User: The target is a YgiT-type zinc finger domain protein from Bacillales: MRKWCSCGSEMKIRLSTVIYSGRVEIDNVPIYSCPACNRNEVFPEVKPDLTGLIVKLGEKPPRQSFSFSEWSEWADLLLQAGMGGKEPDAREVERLVEERVNALLDQHLLAQSLGDVGWQEELRSRLSQITRRTPNT

The starting design is an 87-residue minibinder: QKRSFLLLSRKEFLKLLISFLKGSKSSEFSKIFSKLSKSEKKQLEEVFSRVKKRAEKTGDYEGPAEKLFTFLVKNNPKFKSIIFKLQ

This is the structural model for those sequences.
Amino acid sequence: MRKWCSCGSEMKIRLSTVIYSGRVEIDNVPIYSCPACNRNEVFPEVKPDLTGLIVKLGEKPPRQSFSFSEWSEWADLLLQAGMGGKEPDAREVERLVEERVNALLDQHLLAQSLGDVGWQEELRSRLSQITRRTPNT
Amino acid sequence: QKRSFLLLSRKEFLKLLISFLKGSKSSEFSKIFSKLSKSEKKQLEEVFSRVKKRAEKTGDYEGPAEKLFTFLVKNNPKFKSIIFKLQ
């Protein structure tokens, strides 16, 4: 999870607000932020989920505000990690991902034992979001 | 610290889970929940909601309660610490 800016500084993991179409405020979007040159970029790992959300919103959505954590396992993980008042570093994020994957796998076993196919599919989707491999180049 | 404050047999805890799945509120669950972090509460609320919805749909409460019990004991040491086994 460590990433360096082109200026040489280590980027910080943060949650930020994205404004779409001048109408929709999307809170808690995971970003890398450079403390030296203030460049920001959306987490590559969440770009597919954010793009999909924007497509569903359409070109002229009504004015609204909501948290990206409702749509992204990454956003939810980072939001909950920040509730202690401290932003997690890259090593803690990796540990939290392992904990989240294990929790989701155990829920998947429970859903399977109940024969709840819909819940199994939802859990598989959430696991895919957090285990997706993204080139760090 | 009172380690035995909420000691329940397996049967007693399963009865609480069945009652909860049927819509009852329980002071015992409130006490257990008060000891959880916000993150743990959110996860368990999601799990409980899903199990309850499945039980309501199928009309089976005992089977899901047993499976939920196994999940809770495996995944939350605070639940494990309040349960002792009686025959």
């Amino acid at each position: 999870m460590r990433k360096w800016c082109s200026c040489g500084s280590e980027m910080k993991i943060r949650l930020s607000t994205v404004i779409y179409s001048g109408r929709v405020e999307i809170d808690n979007v995971p970003i890398y932020s450079c403390p030296a040159c203030n460049r920001n970029e959306v987490f590559p790992e969440v770009k597919p989920d954010l793009t999909g959300l924007i497509v569903k919103l359409g070109e002229k959505p009504p004015r609204q505000s909501f948290s990206f954590s409702e749509w992204s396992e990454w956003a939810d993980l980072l939001l909950q990690a920040g509730m202690g008042g401290k932003e997690p570093d890259a090593r803690e994020v990796e540990r939290l991902v392992e904990e989240r994957v294990n929790a989701l796998l155990d829920q998947h076993l429970l859903a399977q034992s109940l024969g709840d196919v819909g819940w199994q599919e939802e859990l598989r989707s959430r696991l895919s979001q957090i285990t997706r491999r993204t080139p760090n180049t | 610290q009172k380690r035995s404050f909420l000691l329940l047999s397996r049967k007693e805890f399963l009865k609480l889970l069945i009652s909860f799945l049927k819509g009852s509120k329980s002071s015992e669950f409130s006490k257990i929940f008060s000891k959880l972090s916000k993150s743990e509460k959110k996860q368990l609320e999601e799990v409980f909601s899903r199990v309850k919805k499945r039980a309501e749909k199928t009309g089976d409460y005992e089977g899901p309660a047993e499976k939920l019990f196994t999940f809770l004991v495996k995944n939350n040491p605070k639940f494990k610490s309040i349960i002792f086994k009686l025959q």

Where do they meet?

Expert: Binder helices 3 and 4 lie against a mostly helical target surface. It offers hydrophobic L110, L114 and W119, polar Q80, Q107 and S113, acidic D76, D106, D116 and E122, and basic R100 and R126. All structures and binding outcomes here are computed predictions, not measurements.

User: If the binder gets V47A/R54H/P64H/K74S, does predicted binding suffer?

Expert: No, it improves. Binder H54 trades arginine's hydrogen bonds to the target backbone for one to D116, and packs against target L114. Binder A47 and H64 touch the target only lightly, and S74 gives up a salt bridge to target D106, while binder E46 gains contacts with target Q107 and W119. No single mutation can take the credit, but all four carry forward in the incumbent, the best design so far.

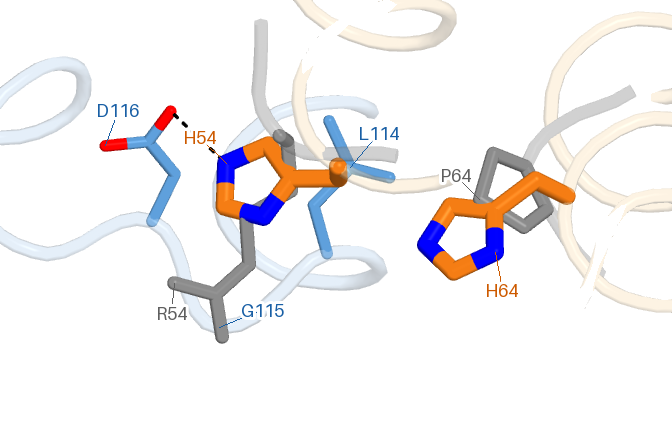
R54H and P64H by target L114, G115 and D116, with old side chains gray, new ones orange and target residues blue. The close-ups each come from a single predicted structure, whose polar contacts are dashed; the text counts only contacts that most of the models share.

User: Does K42L/E46A/A47L/K67L retain less predicted affinity than the incumbent?

Expert: Yes, far less, and no reliable pose emerges. The mutant removes the side chains that form salt bridges to target D76 and R126 and a hydrogen bond to the target S113 backbone. Hydrocarbon replacements can make none of these, which may explain the drop.

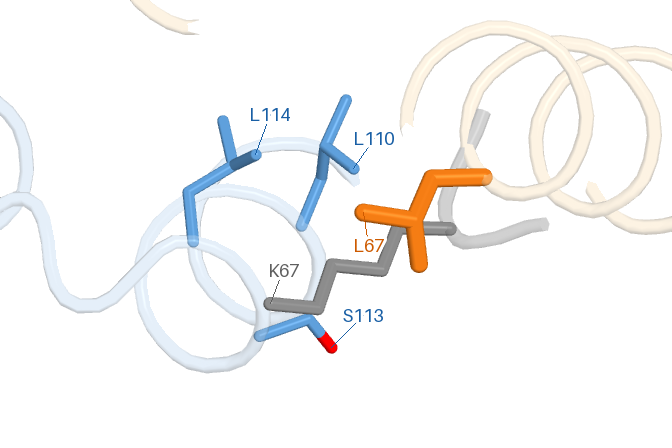
K67L beside target L110, S113 and L114.

User: Is K38I/E46Y modeled as tighter or looser?

Expert: Neither, so the incumbent stays. Binder Y46 still packs against target W119 and hydrogen-bonds to E122, giving up the links to Q107 and R126. Binder position 38 hardly touches the target either way. Glutamate seems replaceable at 46.

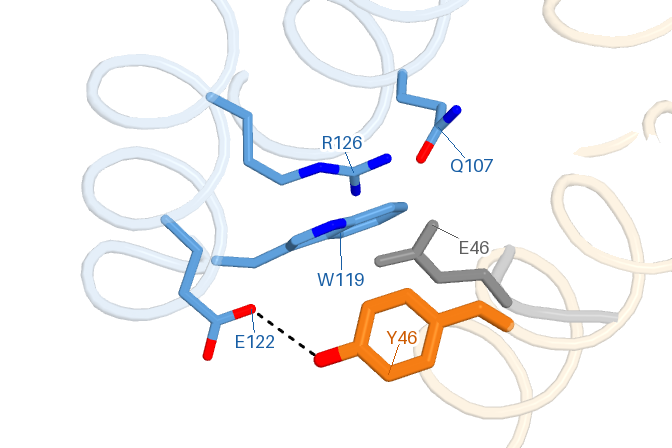
E46Y among target Q107, W119, E122 and R126.

User: Is predicted binding better after K42R/E46R/A47L/N76Q, or not?

Expert: It is much worse. Binder R46 puts a positive charge near target R126, where glutamate made a salt bridge. Binder L47 gains packing, but its neighbor V51 loses target L110 and L114, while binder R42 and Q76 contribute little. Repulsion and crowding are both plausible causes.

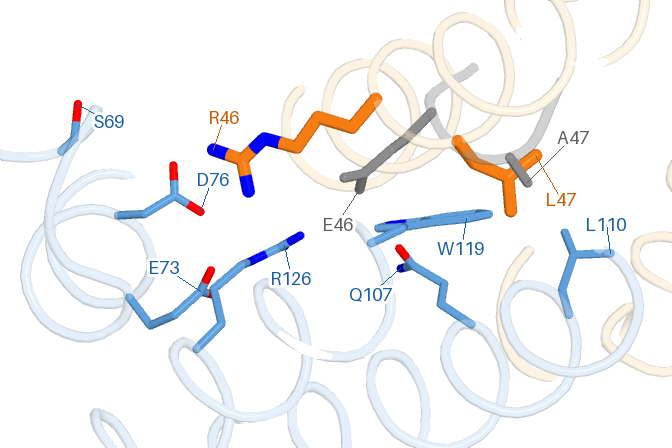
E46R and A47L near target Q107, L110, W119 and R126.

User: If the binder carries K42Y/R50A, does its modeled binding get stronger?

Expert: No, it weakens. Binder Y42 loses the salt bridge to target D76. Binder A50 still touches target W119 but cannot pair with D116 and E122 as arginine does. Removing two positive charges that face acidic residues is the likely cost.

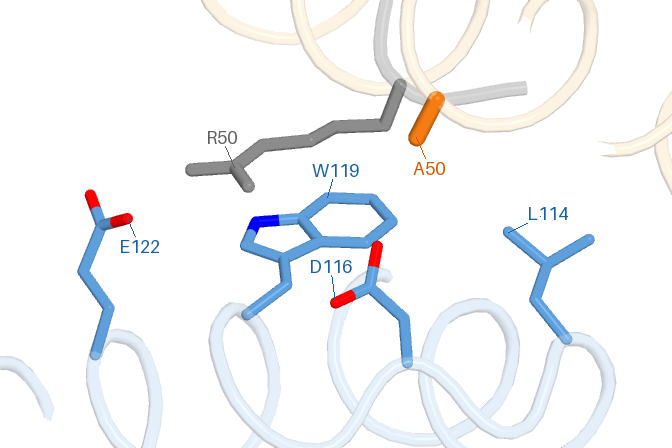
R50A near target D116, W119 and E122.

User: Would you expect E46L/A47G/R50T/F71Y to help the binder engage?

Expert: No, it should hinder engagement severely, and the model cannot place the binder with confidence. The charged partners of target R126, D116 and E122 disappear, and glycine may destabilize binder helix 3. The effect of the added hydroxyl at binder 71 cannot be separated out.

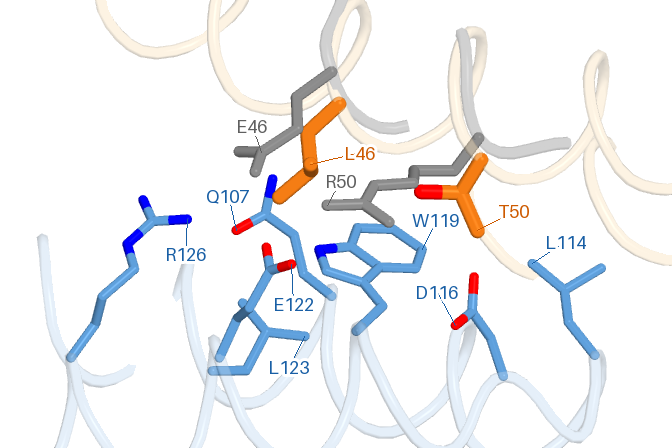
E46L and R50T laid onto the earlier pose, near target D116, W119, E122 and R126.

User: Would S39K/F71W/N75E/N76K hurt predicted binding?

Expert: Yes, despite new contacts. Binder K39 and K76 form salt bridges with target E99 and D106, and binder W71 keeps phenylalanine's packing partners while adding a backbone hydrogen bond. However, binder E75 sits near the like charge of target D106, and binder E46 loses target W119. Those costs may outweigh the gains.

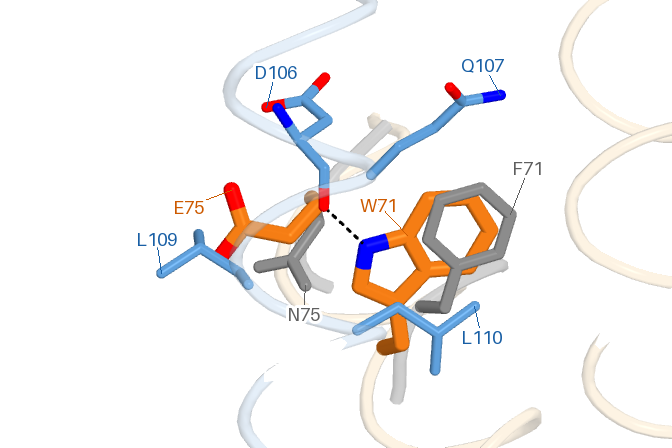
F71W and N75E beside target D106, Q107, L109 and L110.

User: Does K42R/Q43L/K67M/F71A keep less affinity in the model?

Expert: Yes, less. Binder R42 preserves the salt bridge to target D76, but binder L43 and M67 lose hydrogen bonds to the backbones of target A103 and S113. Binder A71 reaches only target L110, whereas phenylalanine also covers D106 and Q107. Both polar anchoring and packing appear thinner.

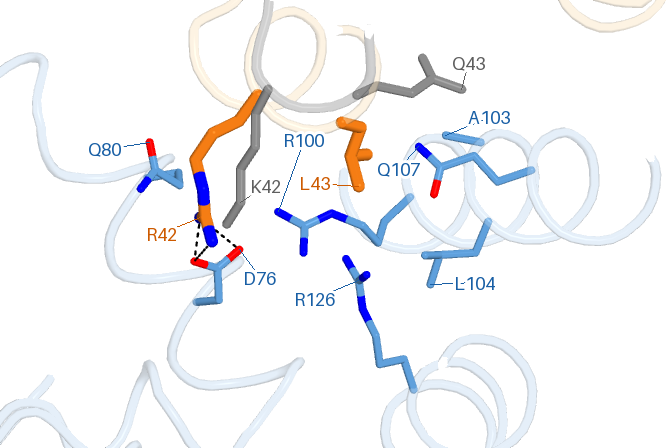
Q43L and K42R near target D76, A103 and Q107.

User: Relative to the incumbent, is R3K/N75S predicted to be tighter or looser?

Expert: About the same, so neither mutation is kept. Binder position 3, in a loop, makes no lasting contact either way. Binder S75 rests against target D106, which asparagine only grazes, so a small neutral side chain seems acceptable there.

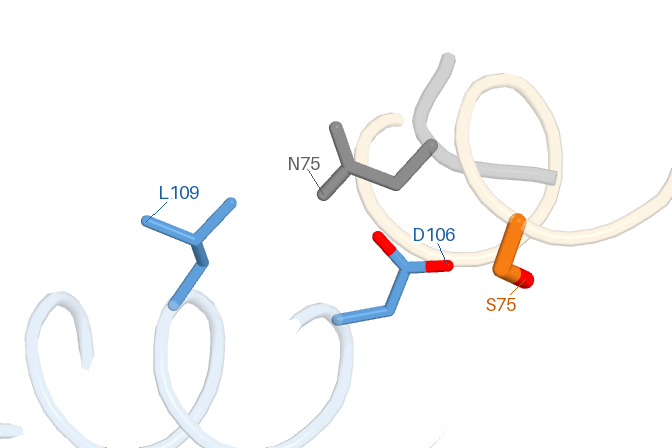
N75S beside target D106 and L109.

User: Does the model find binding better after K42M/Q43L/R50T/F71L?

Expert: No, far worse, with no trustworthy pose. The binder loses the groups that bond to target D76, A103, D116 and E122, along with the ring lying on L110. Any of these losses could contribute.

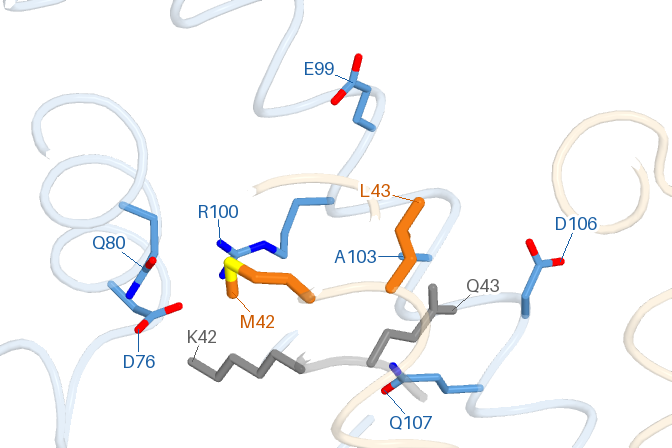
Q43L and K42M near target D76, A103 and Q107.

User: Would K42F/R50H strengthen the predicted interaction?

Expert: No, it would weaken it. Binder F42 merely brushes target Q80 instead of pairing with D76. Binder H50 packs against and hydrogen-bonds to target W119, but, being shorter and mostly neutral, makes neither of arginine's salt bridges. Binder V51 also loses target L114. The rings seem a poor trade for the charges.

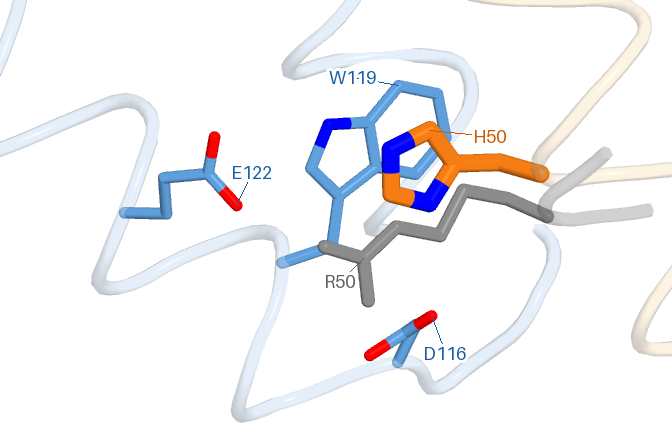
R50H beside target D116, W119 and E122.

User: Should A47Y/R50K help the binder engage the target?

Expert: No, predicted binding falls sharply and the placement becomes uncertain. Lysine keeps the charge at binder 50, but tyrosine adds a large ring where alanine sits close to target L110 and W119. It may simply not fit.

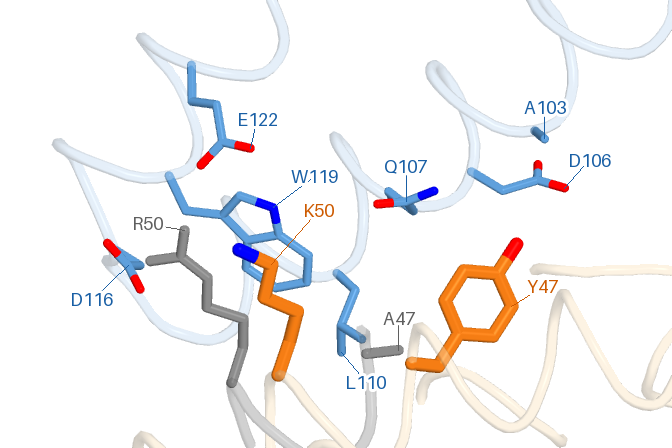
R50K and A47Y near target L110, D116, W119 and E122.

User: If E46F/R50L/K67M/F71H is made, does modeled binding suffer?

Expert: Yes, badly, and no convincing complex forms. Three charged binder side chains turn hydrophobic, removing partners for target R126, D116, E122 and the S113 backbone, while the ring facing L110 becomes more polar. Hydrophobic bulk apparently cannot stand in for those bonds.

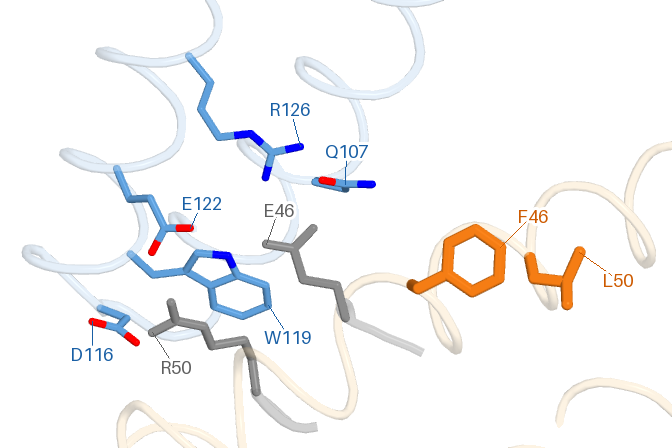
E46F and R50L near target D116, W119, E122 and R126.

User: Does A47P/R50K retain less predicted affinity?

Expert: No, it retains about the same, and the incumbent stands. Binder P47 packs against target Q107 and W119. Binder K50 keeps target W119 without arginine's salt bridges, and binder K42 loses target D76, so those pairings are not indispensable. This mutant differs from A47Y/R50K only at 47, which singles out tyrosine as the problem there, probably through its bulk.

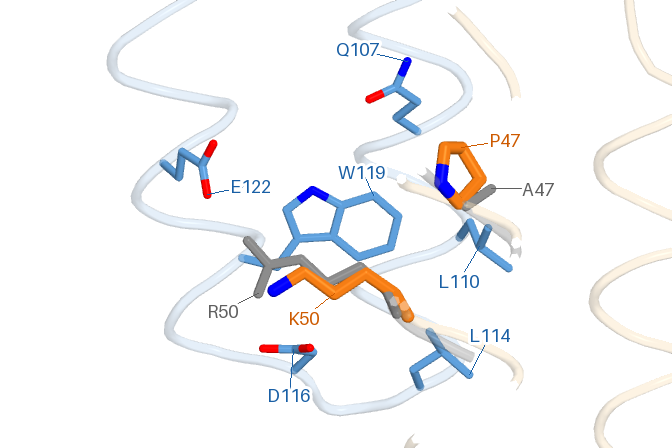
R50K and A47P near target Q107, D116, W119 and E122.

User: Is A47L/R50E/F71H/N75S a tighter or looser binder in the model?

Expert: Much looser, and the pose shifts. Binder E50 pairs with target R126 but lies near the like charge of E122. Binder L47 makes only glancing contacts, H71 hydrogen-bonds to target D106 but loses Q107, and binder S75 loses touch. Charge reversal and extra bulk may together displace helix 3.

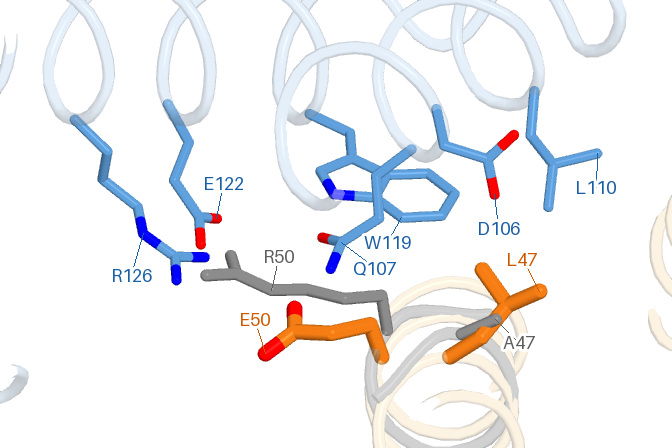
R50E and A47L near target Q107, W119, E122 and R126, with the old binder laid onto the new pose.

User: Is predicted binding better after Q43D/E46K, or not?

Expert: Better, yes, and this becomes the incumbent. Binder D43 gives up target A103 but hydrogen-bonds to Q107 and takes over the salt bridge to R126. Binder K46 still packs against target W119 and now pairs with E122. Binder R50 loses target E122 and binder K42 loses target D76, which binder S39 picks up. The two new charges appear to complement the target, though neither is tested alone.

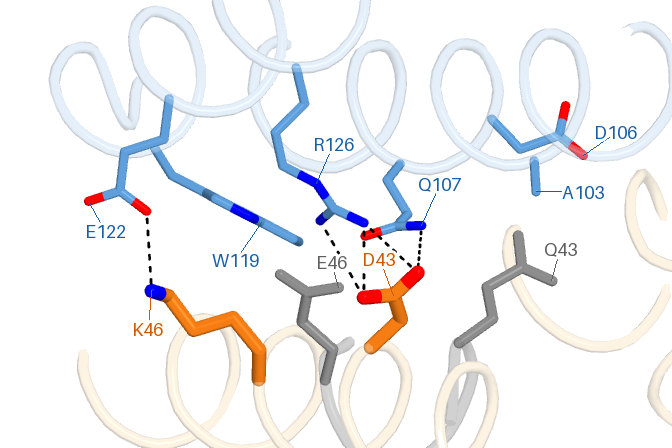
E46K and Q43D near target Q107, W119, E122 and R126.

User: If that design carries S19G/S24N/D43E/K46R, does predicted binding get stronger?

Expert: No, it weakens, although the charges are unchanged. Binder E43 keeps target Q107 and R126, but the longer side chain approaches acidic target E73 and D76. Binder R46 loses target W119 and E122 and sits near R126. Binder positions 19 and 24 stay off the interface, so misplaced charges are the likelier explanation.

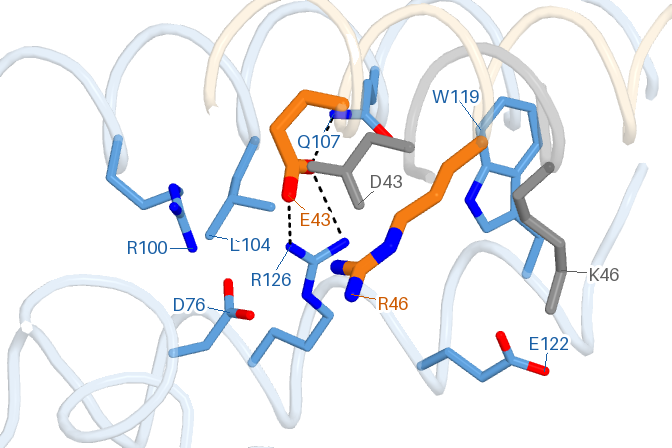
D43E and K46R near target D76, W119, E122 and R126.

User: Would you expect S37A/S39A to help engagement?

Expert: No, predicted engagement hardly changes, so the serines stay. Binder A37 loses a faint contact with target Q80, and binder A39 loses both Q80 and the hydrogen bond to D76. Salt bridges from binder E40 and K42 to target R100 and D76 may compensate.

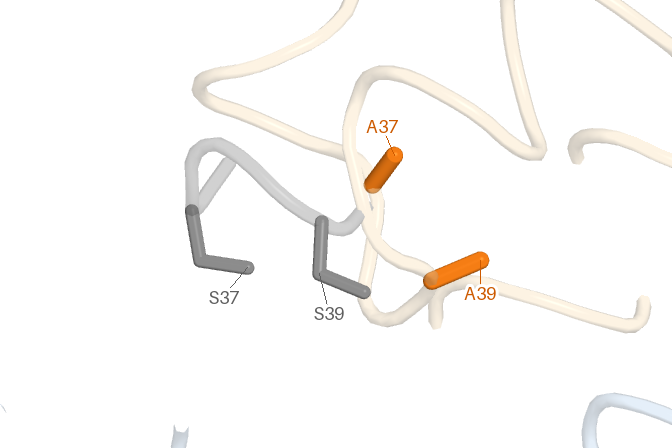
S39A and S37A, with the old binder laid onto the new pose.

User: Which design is best overall?

Expert: The one carrying Q43D/E46K/V47A/R54H/P64H/K74S. It has a confidently modeled interface and is predicted to bind far better than the start: QKRSFLLLSRKEFLKLLISFLKGSKSSEFSKIFSKLSKSEKKDLEKAFSRVKKHAEKTGDYEGHAEKLFTFLVSNNPKFKSIIFKLQ

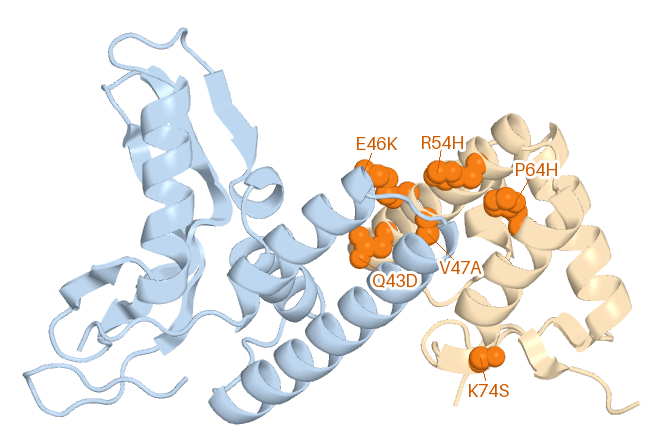
The final complex, with the target pale blue, the binder pale orange and side chains that differ from the start as orange spheres.

User: What does this target want from a binder?

Expert: The predictions favor compact packing flanked by well-placed charges. On binder helix 3, that means a short acid at 43 for target Q107 and R126, lysine at 46 for W119 and E122, and arginine at 50 for W119 and D116, with lysine tolerated there alongside P47. Binder 47 suits alanine or proline, while V51 covers target L110 and L114, and H54 meets L114 and D116.

On binder helix 4, the best design keeps K67 bonded to the target S113 backbone and F71 across D106, Q107 and L110. Every mutant replacing either, or binder K42, fares worse, though always with other mutations present. The binder serines at 37 and 39 appear dispensable.

The predictions argue against tyrosine at binder 47 and, less directly, leucine or glycine there. They also disfavor arginine at 46, uncharged or acidic residues at 50, an acid at 75 facing target D106, and wholesale swaps of polar contacts for hydrophobic ones.